The binder covered a patch of strand, loop and short helix on a serine/threonine protein phosphatase from Paracoccaceae, a surface with exposed hydrophobic side chains and charged residues around its rim. Every structure and binding effect described here was computed, and nothing was measured.

Target sequence: MAIYAIGDIHGHLALLQDAHERIRADGGEDARIVHVGDLIDRGPDSRGVIACLMDGQAQGRNWIVLKGNHDRQLPNFLRDPGWIDPCAADQRNWIARDSGAEATLASYGVTAARARPLSAVHAEALEAIPASHARWLDGLPAWHLTPQALFVHAGIRPGIDLLAQAQDDLLWIRKPFHQDRRDHGVLVVHGHTPVRRATHFGNRVAIDTGAAMGGPLTVALFEEGGAAWLIGKGGRTALAHSTTA

Starting binder, a 92-residue helical minibinder: DVAREIERVREELARAAKDSDRLSERELKAQARRFLRNFRRILRERRRARRRGSSSSRQRRQFDQVLEEIAQFYAEIEREIRKRRDRDRRRR

Backbone model:
Amino acid sequence: MAIYAIGDIHGHLALLQDAHERIRADGGEDARIVHVGDLIDRGPDSRGVIACLMDGQAQGRNWIVLKGNHDRQLPNFLRDPGWIDPCAADQRNWIARDSGAEATLASYGVTAARARPLSAVHAEALEAIPASHARWLDGLPAWHLTPQALFVHAGIRPGIDLLAQAQDDLLWIRKPFHQDRRDHGVLVVHGHTPVRRATHFGNRVAIDTGAAMGGPLTVALFEEGGAAWLIGKGGRTALAHSTTA
Amino acid sequence: DVAREIERVREELARAAKDSDRLSERELKAQARRFLRNFRRILRERRRARRRGSSSSRQRRQFDQVLEEIAQFYAEIEREIRKRRDRDRRRR
């Protein structure tokens, strides 16, 4: 079964809808799609992205949605507004970090979050954000394994069995994964670290093309036979290849 | 005899899935490692058959089916291990 993958969305509902239309035009209504995570933060409509994906799954679409590092921030914030992600280098809570939380909260009608007391923002968020949205984000899987590839938000720690992978690595890893050129036993398709263009590095494929920063939202296709394509409005084009990390 | 090997792995999967609730976390991890090795081996055999041009449509479907079944079983093991660890934390 062929599988499509969509890169980091970051609250860009219009780009997500366009990506779904490109997939429908290429592979039909029942196409199998993996969304590699980072659904929220930065973009104007994180609420809309969540609702769109939840509605599609509820309608029986073949949509897999993975958890990205941004996606675990919202449910943890609702449980404990002072929660600090152990992987966050700046050691600041979700709102205090310059990572796009204010845009996510604003999409739910909780405005000016960085300018107001944390306790007030938290109380408003608890009322404005549906519990179903928080539960859905919290329950997202960290990876999806197929014959074509392992799909994951950030990557894997090389040399460690998939079941031994720490969730922190699956959501946050960068250089230790990128710089290791070993055959992992399966191709790894991932987002999290922006690249100028979607690129096949031999043992991994990077598909985060910087939608949060004005770049495009990448759609890639992985056929049963191992062929990989980019899916644009004009059709399929070849995926770029590189031998450098 | 590739078809025979595929059926052997599928039979092993069915047994493992049936017994998984009774296994320790260590045993579940050992099962997962065993089946991941099978997954990688079957992937290599499928690639070799495609390069040689020697696989029929039926054989290709057999490869894909068993690979999907292994992947599903692996995901189920991960969920079970996570559920056990969550229960253990709540009891402390």

The binder's second and third helices lay against the target. Each mutant carried several replacements in the binder and was compared with the baseline, the best design up to that point.

The first mutant combined E12F and A14R, in helix 1 and without steady target contacts, with E78V in helix 3, where glutamate had rested against target Trp143 and Leu163. The set was predicted to be neutral and was not kept. Val78 retained only the tryptophan contact, while binder Lys29 picked up Leu163, so contacts seemed to be redistributed without net gain.

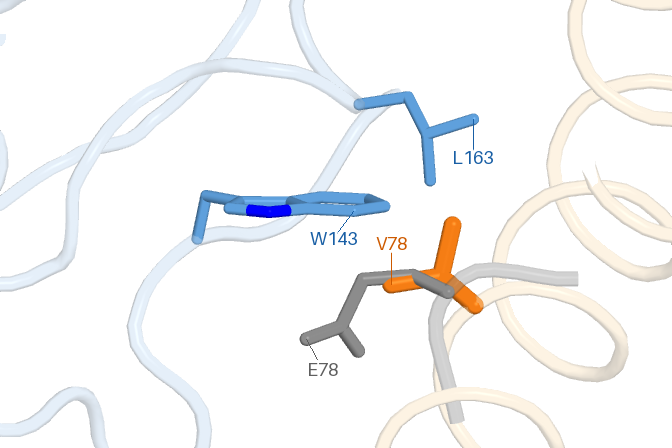
E78V beside target Trp143 and Leu163, with the old side chain gray, the new one orange and target residues blue. The close-ups each come from a single predicted structure, whose polar contacts are dashed; only those that persist from model to model count as bonds in the text.

E78D shortened that same glutamate, and I81L altered a helix 3 residue that grazed target Leu163. The pair was predicted to be beneficial and entered the baseline. Both positions kept their partners, and binder Phe39 added a contact with target Thr146. The helices may have settled a little differently, but the contacts offered no clear explanation.

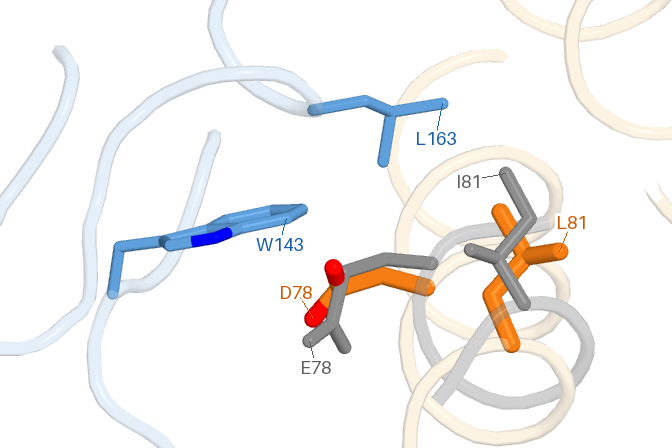
E78D and I81L with target Trp143 and Leu163.

Next, E12A in helix 1, clear of the target, accompanied D78V, at the aspartate touching target Trp143 and Leu163. These were predicted to be tolerated, and the baseline stayed. Valine again reached only the tryptophan, suggesting that position 78 needed neither its charge nor its leucine contact.

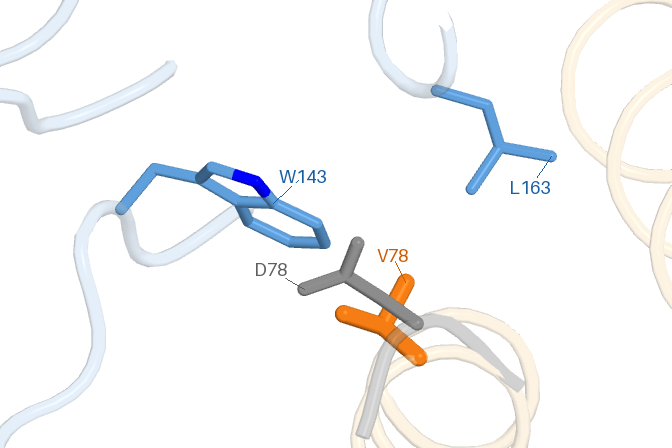
D78V with target Trp143 and Leu163.

D78V was then paired with D64R, which reversed a helix 3 charge lying close to the like charge of target Glu224. The predicted effect was neutral, and neither was adopted. Arg64 formed a salt bridge with Glu224, but binder Glu68 lost its own bridge to target Arg32 and sat near Glu224. One electrostatic gain may have been cancelled by a loss.

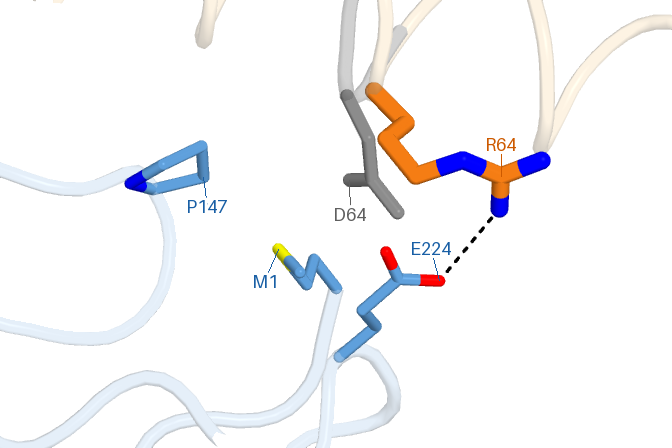
D64R with target Met1, Pro147 and Glu224.

A32P and R33A changed helix 2 residues that touched target Leu163 and brushed target Asp161, respectively. With them came Y74F in helix 3, where tyrosine had nestled against target Trp143, Leu162 and Leu163 and hydrogen-bonded to the Leu163 backbone. The mutant was a poorer predicted binder. Phe74, lacking the hydroxyl, lost that bond and touched Trp143 and Leu145 instead. Proline also strains helices, so either replacement could have been responsible.

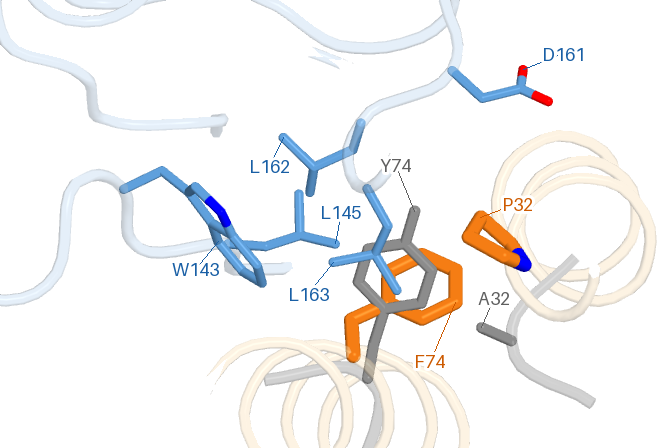
Y74F and A32P with target Trp143, Leu145, Asp161, Leu162 and Leu163.

Three helix 3 replacements followed: E68L, D78Q and R82N. Glu68 had bridged to target Arg32 and leaned on Pro147, Asp78 had touched target Trp143 and Leu163, and Arg82 had no steady partner. The predicted effect was strongly negative. Leu68 only skimmed its former partners, Gln78 kept just Trp143, and Asn82 grazed the target around Leu140. Leucine cannot pair with arginine, which may have contributed, though the cause was not isolated.

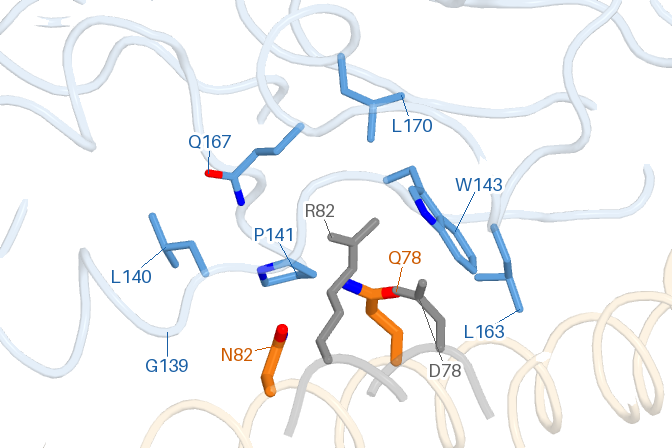
D78Q and R82N with target residues including Leu140, Trp143 and Leu163.

E68H offered another substitute for the bridging glutamate, together with D78V and with I77M, at a helix 3 residue lightly touching target Leu163. This combination was predicted to be tolerated, without displacing the baseline. His68 made only faint contact with target Arg32 and Pro147, Met77 had no steady partner, and binder Lys29 and Leu81 met Leu163. The salt bridge was apparently dispensable here, so its loss alone was an unconvincing explanation for the previous mutant.

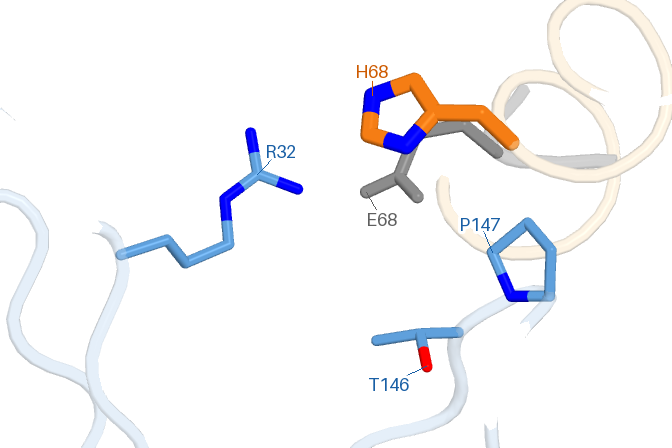
E68H with target Arg32, Thr146 and Pro147.

R85E and R90A removed two arginines near the end of helix 3, neither in steady contact with the target. The predicted effect was neutral, and they were set aside. The new residues made no lasting contacts either, so charge on this tail seemed to matter little.

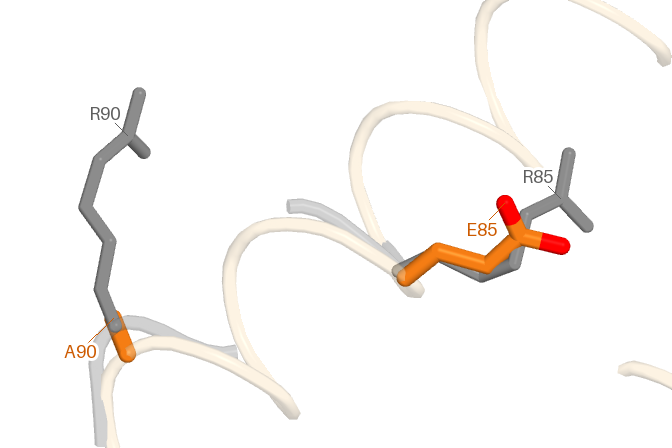
R85E and R90A, with no target residue close enough to be drawn.

D64H, D78Y and L81E changed, in order, the aspartate near target Glu224, the aspartate against target Trp143 and Leu163, and the leucine at the edge of Leu163. Together they were predicted to be severely damaging. The binder could no longer be placed reliably, leaving no new contacts to interpret. A bulky ring at 78 or a charge beside the target leucine might have disturbed the fit.

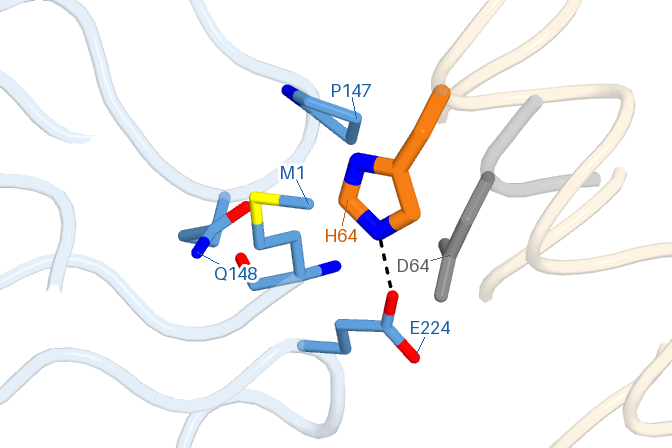
D64H with target Met1, Pro147, Gln148 and Glu224.

A32F and A71I enlarged two alanines that sat against target Leu163 and Leu145, respectively, while E68D shortened the partner of target Arg32. The result was a far poorer predicted binder, with no dependable docked position. Alanine lets a helix approach closely, so larger side chains may have propped the surfaces apart, although the shorter acid could also have played a part.

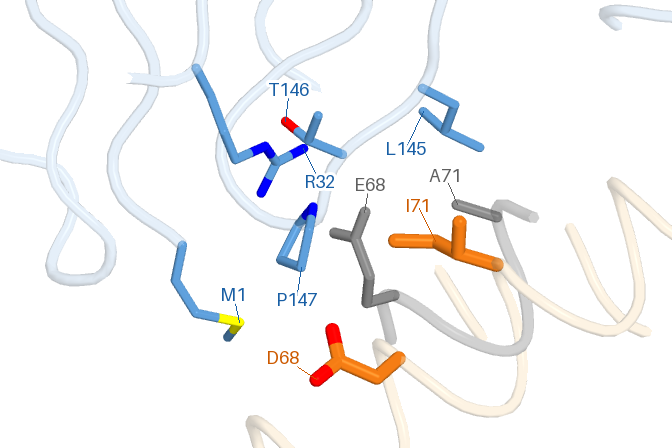
A71I and E68D with target Met1, Arg32, Leu145, Thr146 and Pro147.

Another mutant carried F39M, Y74L and A75L. In helix 2, Phe39 had covered target Leu145, Thr146 and Pro147; in helix 3, Tyr74 had held its backbone hydrogen bond, and Ala75 had abutted target Trp143. The replacements were predicted to be highly deleterious. Met39 kept only Leu145, Leu74 made glancing contacts without the bond, and Leu75 still met Trp143. Losing two aromatic rings probably left the hydrophobic patch poorly covered.

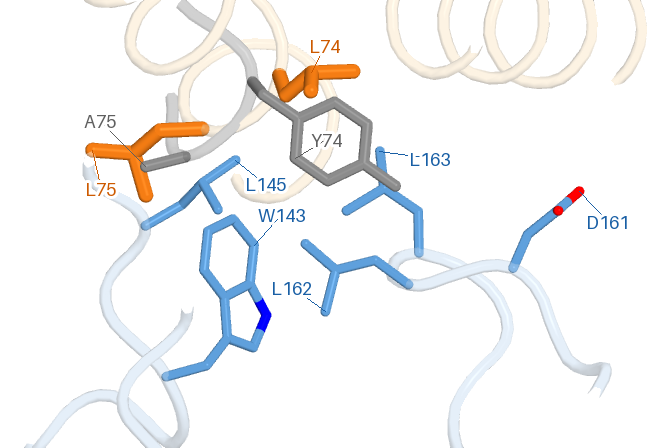
Y74L and A75L with target Trp143, Leu145, Asp161, Leu162 and Leu163.

A32V, R33T and R46K all fell in helix 2, where the old residues touched target Leu163, brushed Asp161, and skimmed Pro147 and Glu224, respectively. The predicted effect was negative. Val32 and Thr33 kept similar contacts, and Lys46 even hydrogen-bonded to the Glu224 backbone, so contacts did not explain the decline. Valine and threonine branch next to the backbone and suit helices poorly, which was one possible cause.

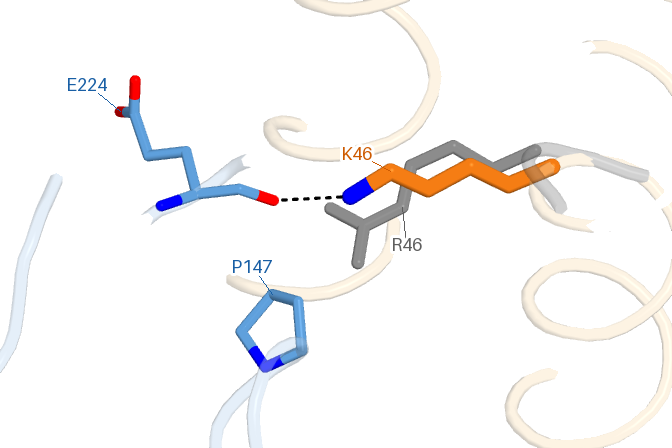
R46K with target Pro147 and Glu224.

D78V returned with L36M and F63L. Leu36, in helix 2, had only grazed target Leu145 and Asp161, and Phe63, in helix 3, had no steady target contact. This mutant was a much better predicted binder and became the baseline. Met36 reached target Leu162, Val78 kept Trp143, Leu63 stayed clear, and binder Lys29 met Leu163. Since mutants with D78V had so far been neutral, the other replacements were the likelier source. Flexible methionine may have filled space at the interface, or Leu63 may have eased the binder's own packing.

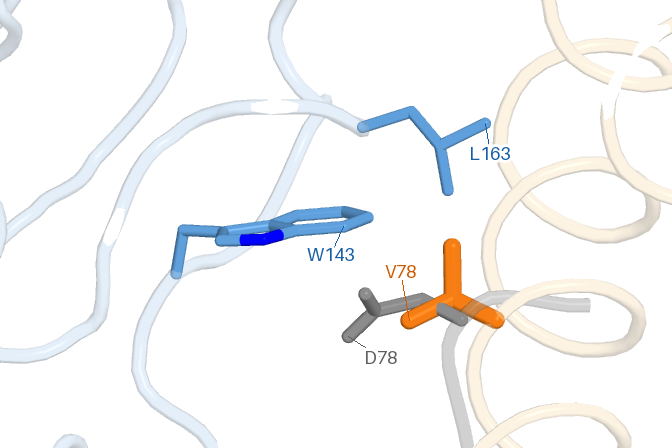
D78V beside target Trp143 and Leu163.

M36T, L43I and E68K then altered the methionine on target Leu162, a helix 2 leucine on target Val186, and the glutamate paired with target Arg32. They were predicted to be very damaging, and no trustworthy complex emerged. Threonine may have been too short to reach Leu162, and lysine would have brought a positive charge toward the arginine.

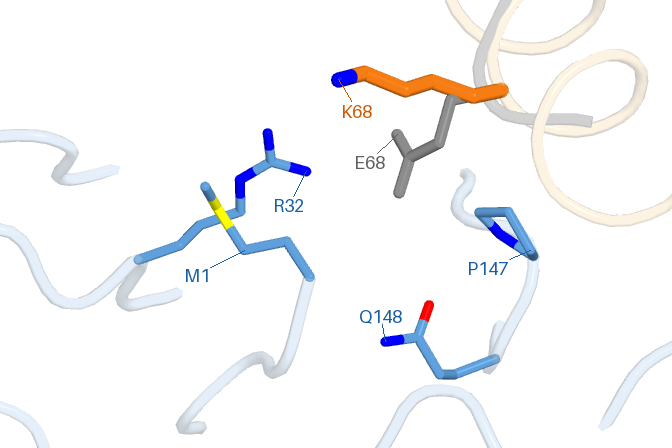
E68K with target Met1, Arg32, Pro147 and Gln148.

L43I appeared again, alongside L67Y and V78M in helix 3, where leucine had lain against target Pro147 and valine against Trp143. The predicted effect was strongly negative, and the binder's placement was again uncertain. Tyrosine may have crowded the proline. Both mutants containing Ile43 had fared badly, which cast suspicion on its branching without establishing a cause.

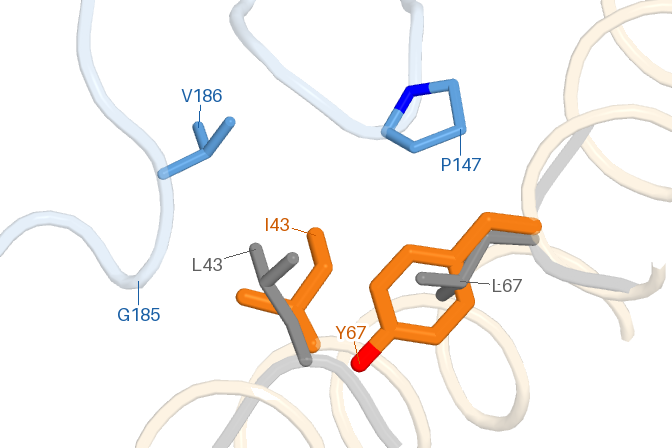
L43I and L67Y with target Pro147, Gly185 and Val186.

R40L and R46Y in helix 2 were combined with D64R. Arg40 had touched target Gly185, Arg46 had hydrogen-bonded to the backbone of target Pro147 and Glu224, and Asp64 had faced the like charge of Glu224. The trio was predicted to be advantageous and was carried forward. Leu40 kept the Gly185 contact, Tyr46 kept the Glu224 bond, and Arg64 lay against Pro147 and formed a salt bridge with Glu224. This time binder Glu68 retained target Arg32, so having both bridges may have helped, though no replacement could be credited alone.

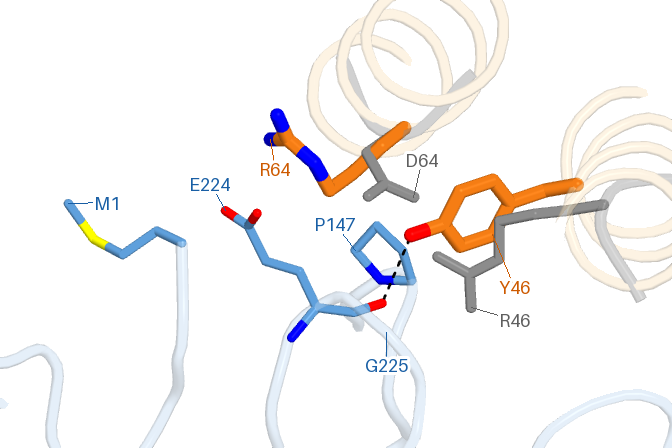
D64R and R46Y with target Met1, Pro147, Glu224 and Gly225.

That mutant was the best overall, a far better predicted binder than the starting design, with a confidently modelled interface. It carried L36M, R40L, R46Y, F63L, D64R, E78V and I81L.

Final binder: DVAREIERVREELARAAKDSDRLSERELKAQARRFMRNFLRILREYRRARRRGSSSSRQRRQLRQVLEEIAQFYAEIVRELRKRRDRDRRRR

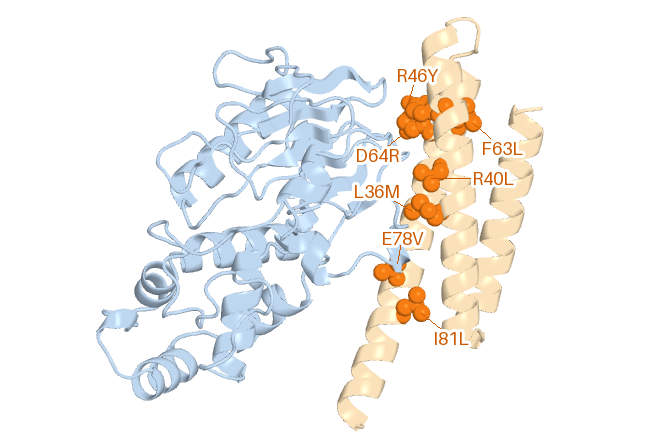
The whole final complex, with the target pale blue, the binder pale orange and side chains that differ from the start as orange spheres.

The predictions favored close hydrophobic coverage of target Trp143, Leu145, Pro147, Leu162, Leu163 and Val186. On the binder, that meant Met36, aromatic Phe39, leucines at 43 and 67, small alanines at 71 and 75, and Tyr74, which offered both a ring and a hydrogen bond to the target backbone. Position 78 accepted valine or a short acid against the tryptophan.

At the rim, they favored complementary charges, with binder Arg64 facing target Glu224 and binder Glu68 facing target Arg32, although histidine was tolerated at 68. Binder Tyr46, Arg47, Arg50 and Arg82 added hydrogen bonds to the target backbone. The changes to avoid, each seen only in combination with others, were removing the rings at 39 and 74, adding bulk at 67, 71 or 75, putting lysine at 68, and placing proline or branched, helix-unfriendly residues at 32, 33, 36 or 43.